The nanobody covers a surface of the bacterial molybdopterin synthase sulfur carrier subunit made of a strand, a short helix and the loops on either side of that helix. Leucines and isoleucines form a hydrophobic patch where strand and helix meet, with glutamates at its rim. Beyond the helix, a loop presents a run of backbone groups available for hydrogen bonding.

Target sequence: MKIYVKYFASIRDIMGTECANLDIEESISVDELWQGLIVGKETPQKVLVAVNYEYVNMNYKLKEGDEVAFFPPVTGG

Starting nanobody: QVQLVESGGGVVQPGRSLRLSCAASGFTFSNYAMGWYRQAPGKQRELVASISSKSHFINYADSVKGRFTISRDNSKNTMYLQMNSLKPEDTAVYYCATNLYDEELDIWIAHWGQGTQVTVSS

This is the structural model for those sequences.
Amino acid sequence: MKIYVKYFASIRDIMGTECANLDIEESISVDELWQGLIVGKETPQKVLVAVNYEYVNMNYKLKEGDEVAFFPPVTGG
Amino acid sequence: QVQLVESGGGVVQPGRSLRLSCAASGFTFSNYAMGWYRQAPGKQRELVASISSKSHFINYADSVKGRFTISRDNSKNTMYLQMNSLKPEDTAVYYCATNLYDEELDIWIAHWGQGTQVTVSS
């Protein structure tokens, strides 16, 4: 199952790259994907996620060909 | 108290194999992703491989794809790295790592082992 990942703003700096092409054997949640990607990197608890240009929550189940974008949280009071 | 203890390093000739182990304690191992990093002298620490809590997501550095295999045994709280076809360029200290959530800082904080030396030379 092919997944395309993009990182934006400060997430790019944390991850050290703008994108990644991933092969995943089984459907997993965005949360499980994210936790695996951040190993060894200090990151905010909250991150915003879009799949195919639509915001999703972290329990979204990934599908073949999904484009997943990670953004820093919107800061505001 | 979180502890990560690497073992299995050593000195081997090019083309040989080693298997590293990382024994984990002080947290619920089966809930967290784990990874292997390495650092060669004069270089920055780099990701070698990572594995999700249930092993459904595995990621490798390009330089080790096809030669190294990461795995975990959640019943033993242990992560492994099988390193085949070793090259002099693989010489480094290998560290296991995990990220745990720190409630006070509201961030994921990396925890590291002490490292195990792998040396590949003729």

Every structure here is predicted, and every effect on binding is computed from the modelled interface rather than measured. Residues are numbered sequentially along each chain, without an antibody numbering scheme.

In the starting design, the binder's CDR2 lies over the hydrophobic patch, CDR1 meets the helix, and CDR3 and framework residues follow the loop from target V39 to Q45. Each variant is made from the best design so far, called the incumbent, and is compared with it.

## Variant 1: S50W

S50W, in CDR2, scores below the starting design and is dropped. The serine hydrogen bonds to the backbone of target G36 in the helix, whereas tryptophan only rests against that residue. Binder F57 also loses its contacts with target G36 and L37, suggesting that the large ring crowds its neighbour away.

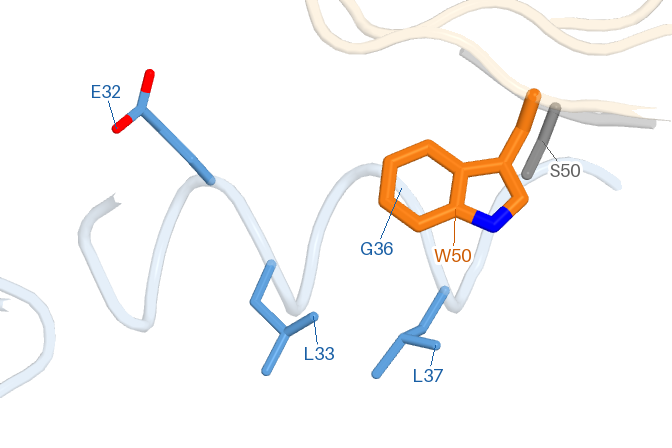
S50W beside target E32, L33, G36 and L37, with the old side chain in gray, the new one in orange and the target in blue. Throughout, dashed lines are the polar contacts of just the one model drawn; the text counts only contacts that most of the models share.

## Variant 2: M34I

The CDR1 edit M34I scores level with the incumbent and is not kept. Methionine and isoleucine both just graze target V39, so there is probably little to gain or lose. Binder I107 loses contact with target T43, at no evident net cost.

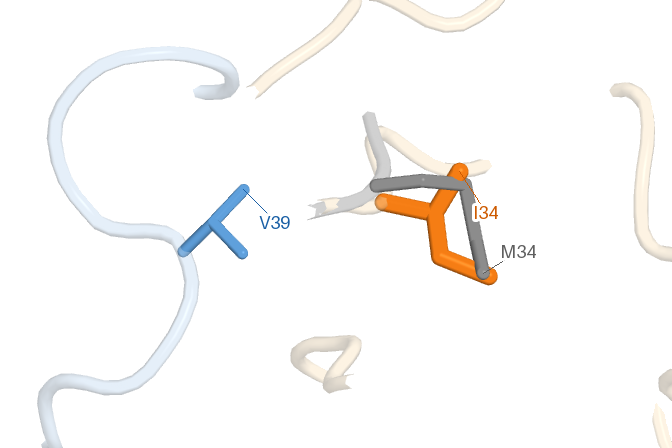
M34I shown with target V39.

## Variant 3: A33E

With A33E, also in CDR1, the design scores far below the incumbent. Alanine sits against Q35 of the target helix, but the glutamate variant cannot be placed reliably on the target, so its contacts are unknown. A likely reason is that a space suited to a methyl group cannot take a longer, charged side chain. Alanine stays.

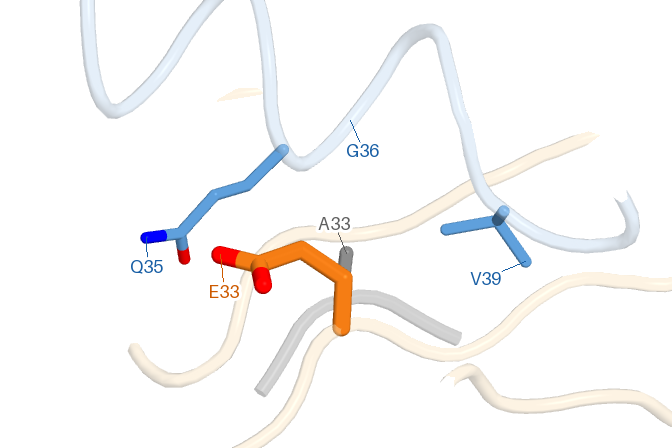
A33E shown with target Q35, G36 and V39.

## Variant 4: H56K

H56K in CDR2 scores about the same as the incumbent, and histidine is retained. Both side chains lie against target E26 and I28. A positive charge near a glutamate might seem attractive, but the lysine forms no salt bridge in the model.

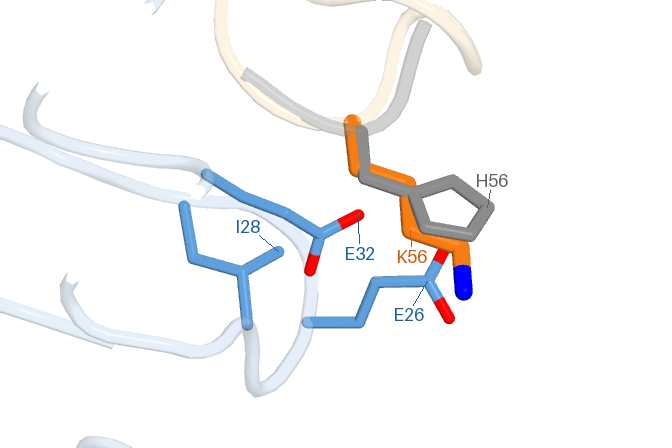
H56K with target E26, I28 and E32.

## Variant 5: N31D

N31D leaves the score essentially unchanged and is set aside. Neither asparagine nor aspartate keeps a contact with the target from this CDR1 position, which probably explains why the added charge matters so little.

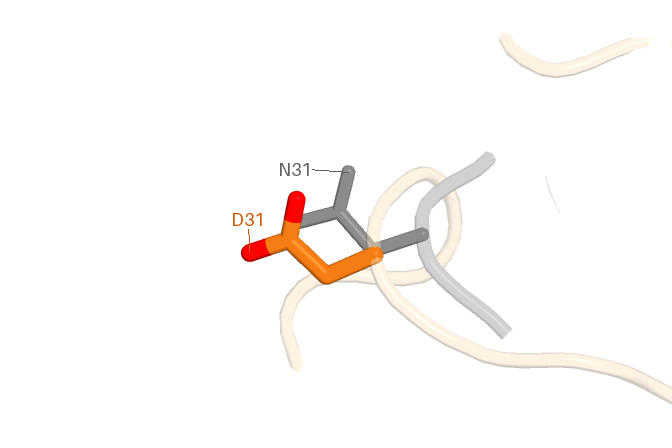
N31D, with no target residue near enough to draw.

## Variant 6: I109R

The CDR3 edit I109R scores above the starting design and gives a new incumbent. Arginine, like isoleucine, only brushes target E42, but the backbone of neighbouring binder A110 gains a hydrogen bond to that residue. A positive side chain may suit the acidic surroundings and help the loop settle, although no direct salt bridge appears.

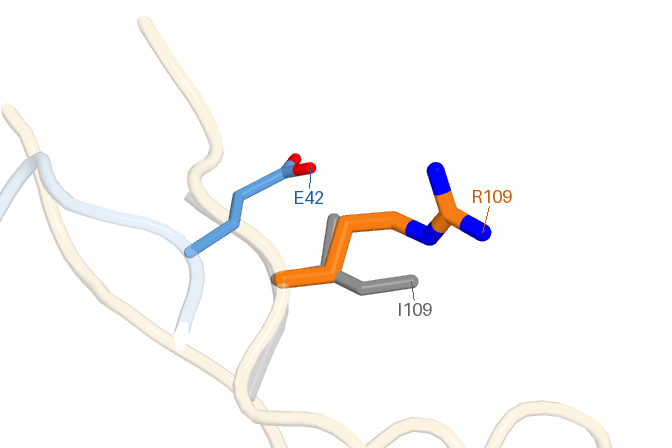
I109R shown with target E42.

## Variant 7: I107E

I107E, made on the design carrying R109, scores below it and is discarded. In CDR3, isoleucine packs against target T43, while glutamate makes only glancing contact with target T43 and Q45. Lost packing is a plausible cause, and the nearby negative charge of target E42 may add to the cost.

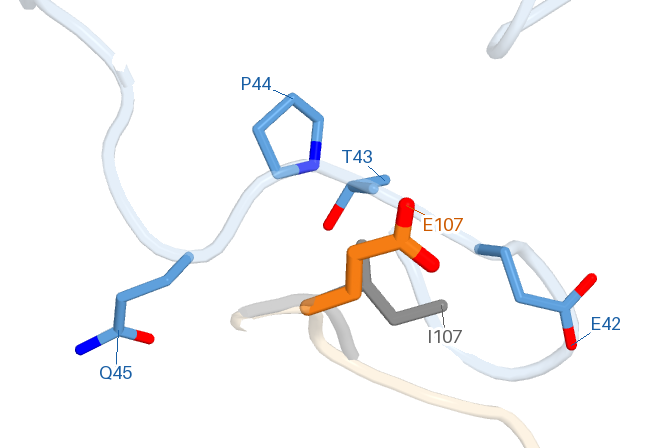
I107E with target E42, T43, P44 and Q45.

## Variant 8: E103Y

E103Y scores on a par with the incumbent and is not adopted. At this stage neither side chain has a lasting target contact from this part of CDR3, which fits the indifference to such a large change in chemistry.

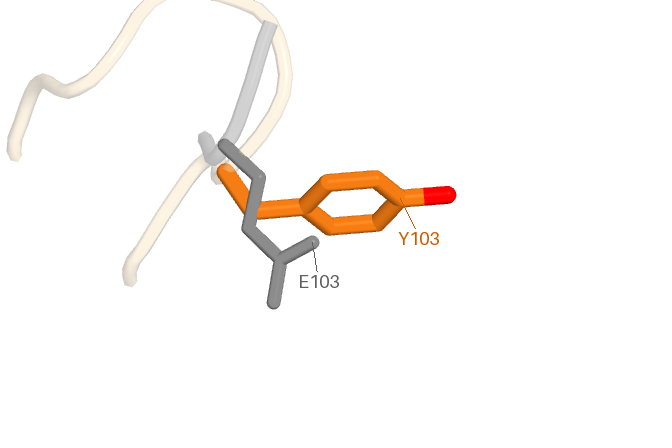
E103Y, with no target residue close enough to show.

## Variant 9: Y101P

Y101P scores above the incumbent and is carried forward alongside R109. The tyrosine leans on target Q45, which proline scarcely reaches, yet the backbone of binder I107 gains a hydrogen bond to that glutamine. Proline restricts backbone rotation, so it may favor a CDR3 shape that fits the target loop, outweighing the lost ring contact.

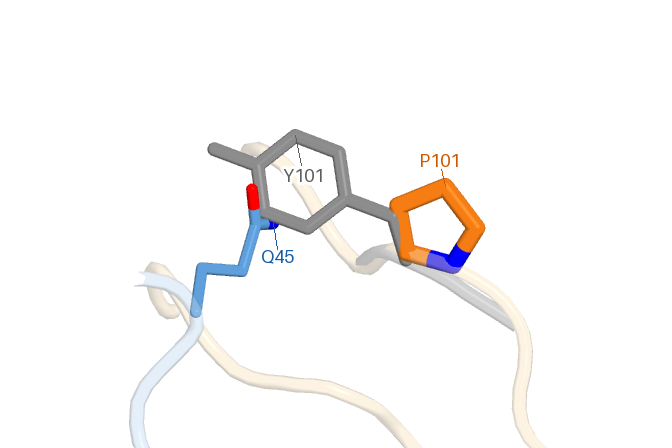
Y101P shown with target Q45.

## Variant 10: S52R

The CDR2 edit S52R scores below the incumbent, so serine remains. It sits against target E32 and hydrogen bonds to it, whereas arginine only skims target I28 and E32. Binder A33 also loses contact with target Q35, and binder S50 with target V39. Despite its complementary charge, arginine appears too long for this close approach to the helix.

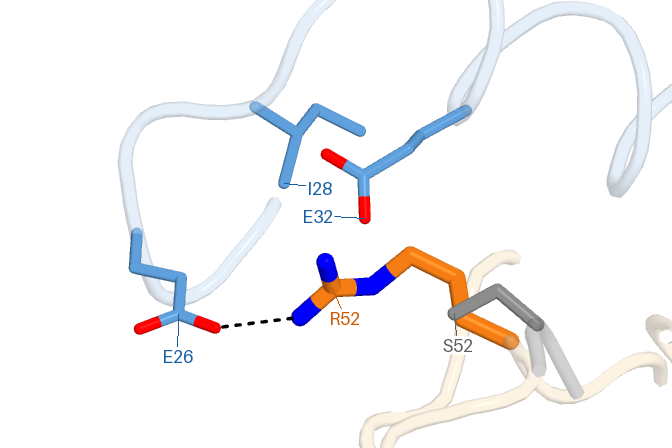
S52R with target E26, I28 and E32.

## Variant 11: D106H

D106H makes no appreciable difference to the score and is left out. With either residue, this CDR3 position forms a hydrogen bond from main chain to main chain with target Q45. Such a bond needs no side-chain atoms, which probably accounts for the tolerance.

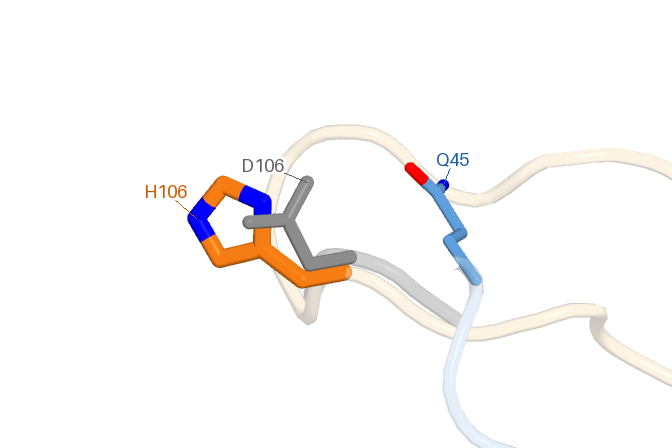
D106H shown with target Q45.

## Variant 12: A110N

A110N, in CDR3, scores below the incumbent and is rejected. Alanine rests on target G40 and bonds through its backbone to target E42. Asparagine keeps both interactions, adds packing on target K41 and E42, and hydrogen bonds to the K41 backbone. These contacts do not explain the decline, though stripping water from the amide may cost more than its new bond returns.

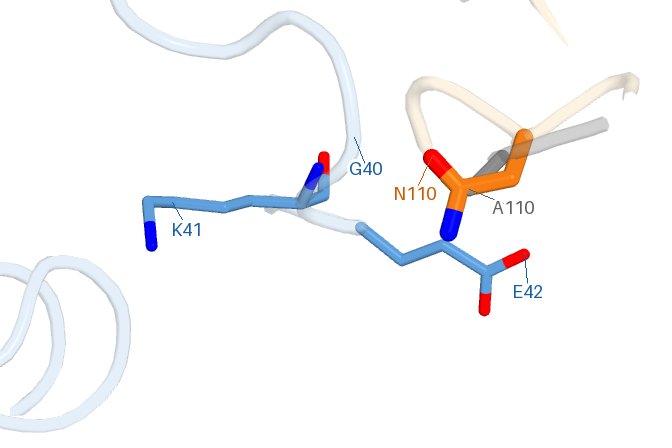
A110N with target G40, K41 and E42.

## Variant 13: N99K

With N99K, the design scores below the incumbent, which stands. This CDR3 asparagine hydrogen bonds to the backbone of target I38, G40 and K41, where the helix gives way to the loop, and touches target V39. Lysine instead bonds to target Q35 and lies along Q35, I38 and V39. It seems to give up the hold on G40 and K41 without adequate compensation.

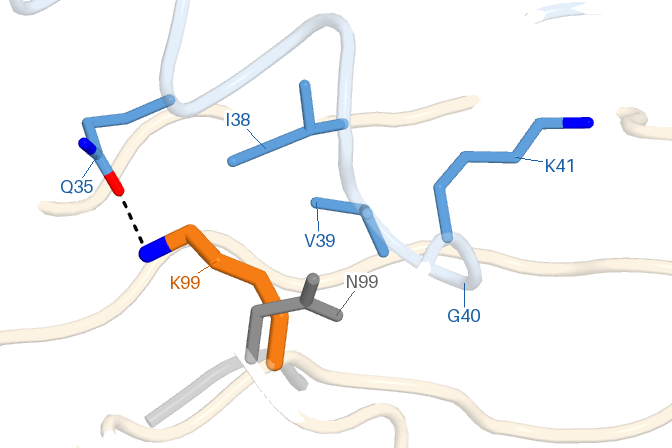
N99K with target Q35 and I38 through K41.

## Variant 14: N99Y

N99Y scores far below the incumbent and is dropped. Tyrosine packs against target V39 and G40 and retains a bond to the G40 backbone, but the bonds to target I38 and K41 disappear. So does the bond from binder A110 to target E42. The bulky, rigid ring probably cannot follow the turn of the target chain and disturbs the adjacent part of CDR3.

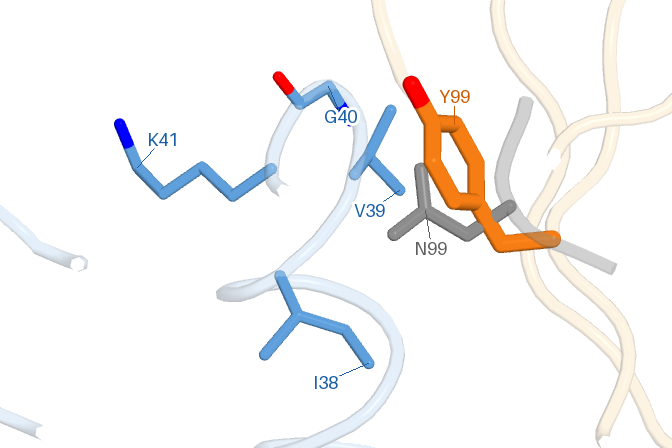
N99Y with target I38, V39, G40 and K41.

## Variant 15: I107S

The I107S variant scores below the incumbent and is not kept. Isoleucine's packing on target T43 and backbone bond to target Q45 give way to faint contacts with T43 through Q45. Binder A110 loses its bond to target E42 and binder S50 its contact with target V39, although binder H56 gains contact with target I28. As with glutamate, a polar side chain seems a poor substitute for the hydrophobic one.

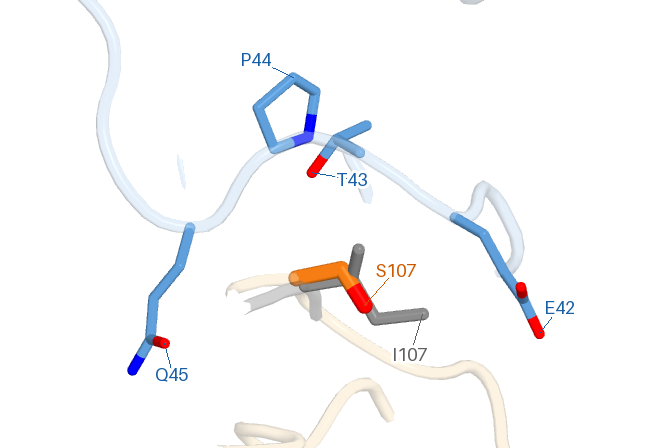
I107S with target E42 through Q45.

## Variant 16: N99M

N99M scores roughly level with the incumbent, so asparagine stays. Methionine forms none of asparagine's hydrogen bonds but packs along the target from I38 to E42. Elsewhere, binder K54 gains packing and a backbone bond with target E32, binder H56 gains contact with target I28, and binder A110 leaves target G40. Close packing, perhaps helped by the CDR2 gains, can apparently replace the bonds. Unlike lysine and tyrosine, methionine still reaches target K41.

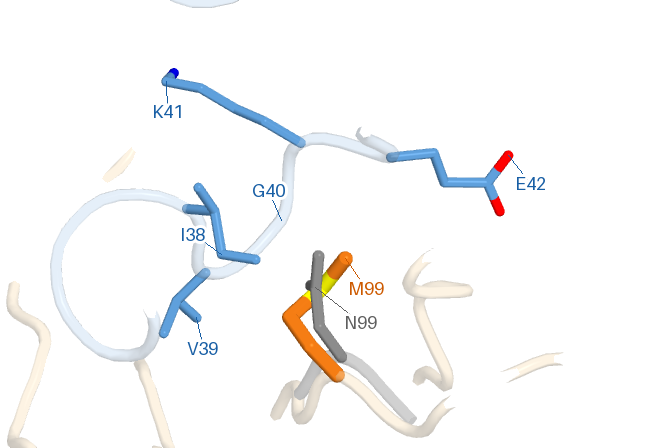
N99M with target I38 through E42.

## Variant 17: I107A

I107A scores below the incumbent, and isoleucine is retained. Alanine preserves the backbone bond to target Q45 but no longer packs on target T43, and binder A110 loses its bond to target E42. Glutamate, serine and alanine all forfeit the T43 packing, which suggests that this position needs hydrophobic bulk.

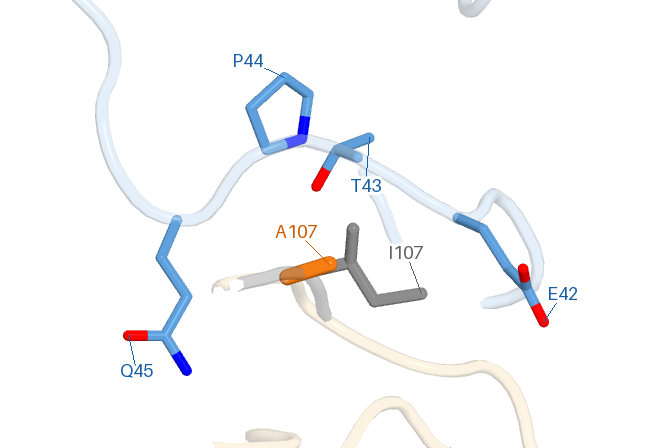
I107A with target E42, T43, P44 and Q45.

## Variant 18: F57Y

F57Y, in CDR2, scores above the incumbent and replaces it. Both rings cover target L22, I24, L33, G36 and L37, though tyrosine gives up target I28. Binder K54 gains packing and a backbone bond with target E32, and binder H56 gains a bond to the backbone of target S27. The bonds from binder S50 to target G36 and from binder I107 to target Q45 are lost. The added hydroxyl shows no bond to the target, so the benefit may come from a shift in how CDR2 sits.

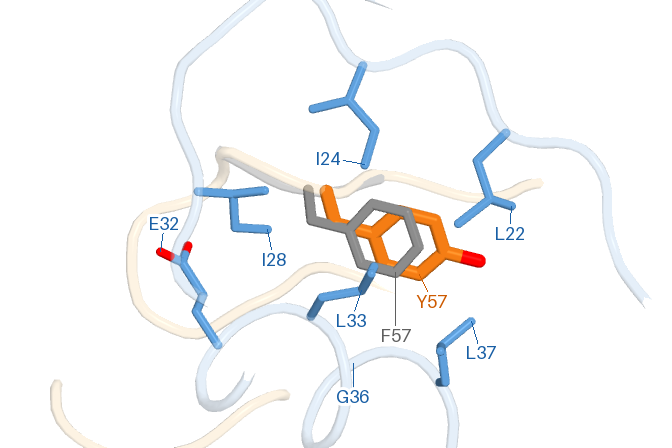
F57Y with target L22, I24, I28, E32, L33, G36 and L37.

## Variant 19: H56R

H56R scores about even with the incumbent and is not adopted. In this background, histidine already hydrogen bonds to target E26, E32 and the S27 backbone, and packs on E26, I28 and E32. Arginine keeps the packing and the S27 bond and forms salt bridges with both glutamates, while binder N99 loses its bond to target I38. One set of polar interactions seems to be traded for another of similar worth.

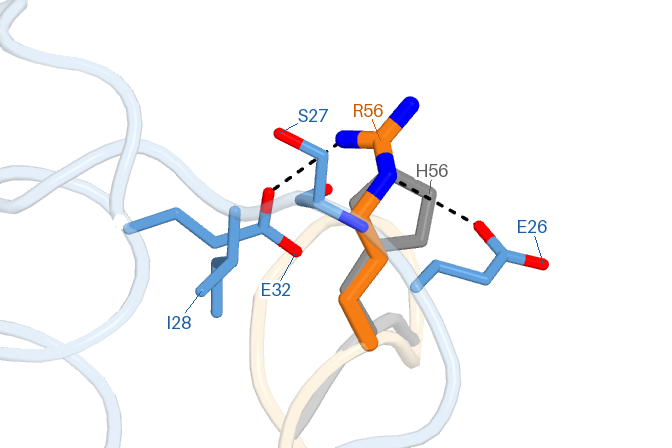
H56R with target E26, S27, I28 and E32.

## The resulting design

The best design overall carries Y101P and I109R in CDR3 and F57Y in CDR2. It scores far above the start, and its interface is predicted with confidence.

Final nanobody: QVQLVESGGGVVQPGRSLRLSCAASGFTFSNYAMGWYRQAPGKQRELVASISSKSHYINYADSVKGRFTISRDNSKNTMYLQMNSLKPEDTAVYYCATNLPDEELDIWRAHWGQGTQVTVSS

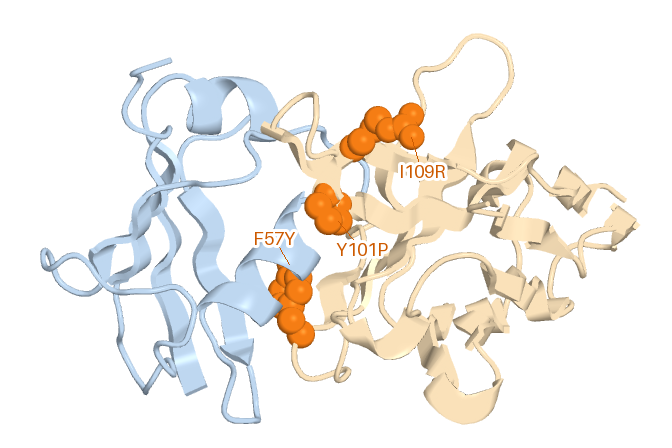
The whole final complex, with the target in pale blue, the binder in pale orange and the side chains that differ from the start as orange spheres.

## What this target wants from a binder

Over the target's hydrophobic patch, the predictions favor an aromatic ring at binder position 57, with tyrosine ahead of phenylalanine. Against the helix they favor small residues, namely binder A33, S50 and S52. The larger replacement tried at each scores lower, most severely glutamate at 33. At the acidic rim, binder position 56 accepts histidine, lysine or arginine, with no evident reward for added charge.

Along the target loop, binder position 99 does best with a side chain that follows the backbone closely, through hydrogen bonds as asparagine does or through packing as methionine does. Lysine and especially tyrosine are best avoided there. Binder position 107 favors isoleucine over smaller or charged residues, and 110 favors alanine over asparagine. Binder Y37, W108 and W112 also hold this loop in the model, although no variant tests them.

Proline at binder position 101 and arginine at 109 are favored despite little direct contact, probably because they help CDR3 present its backbone to the target. Overall, the predictions favor a binder that covers the patch with a ring, stays compact against the helix and runs closely along the loop.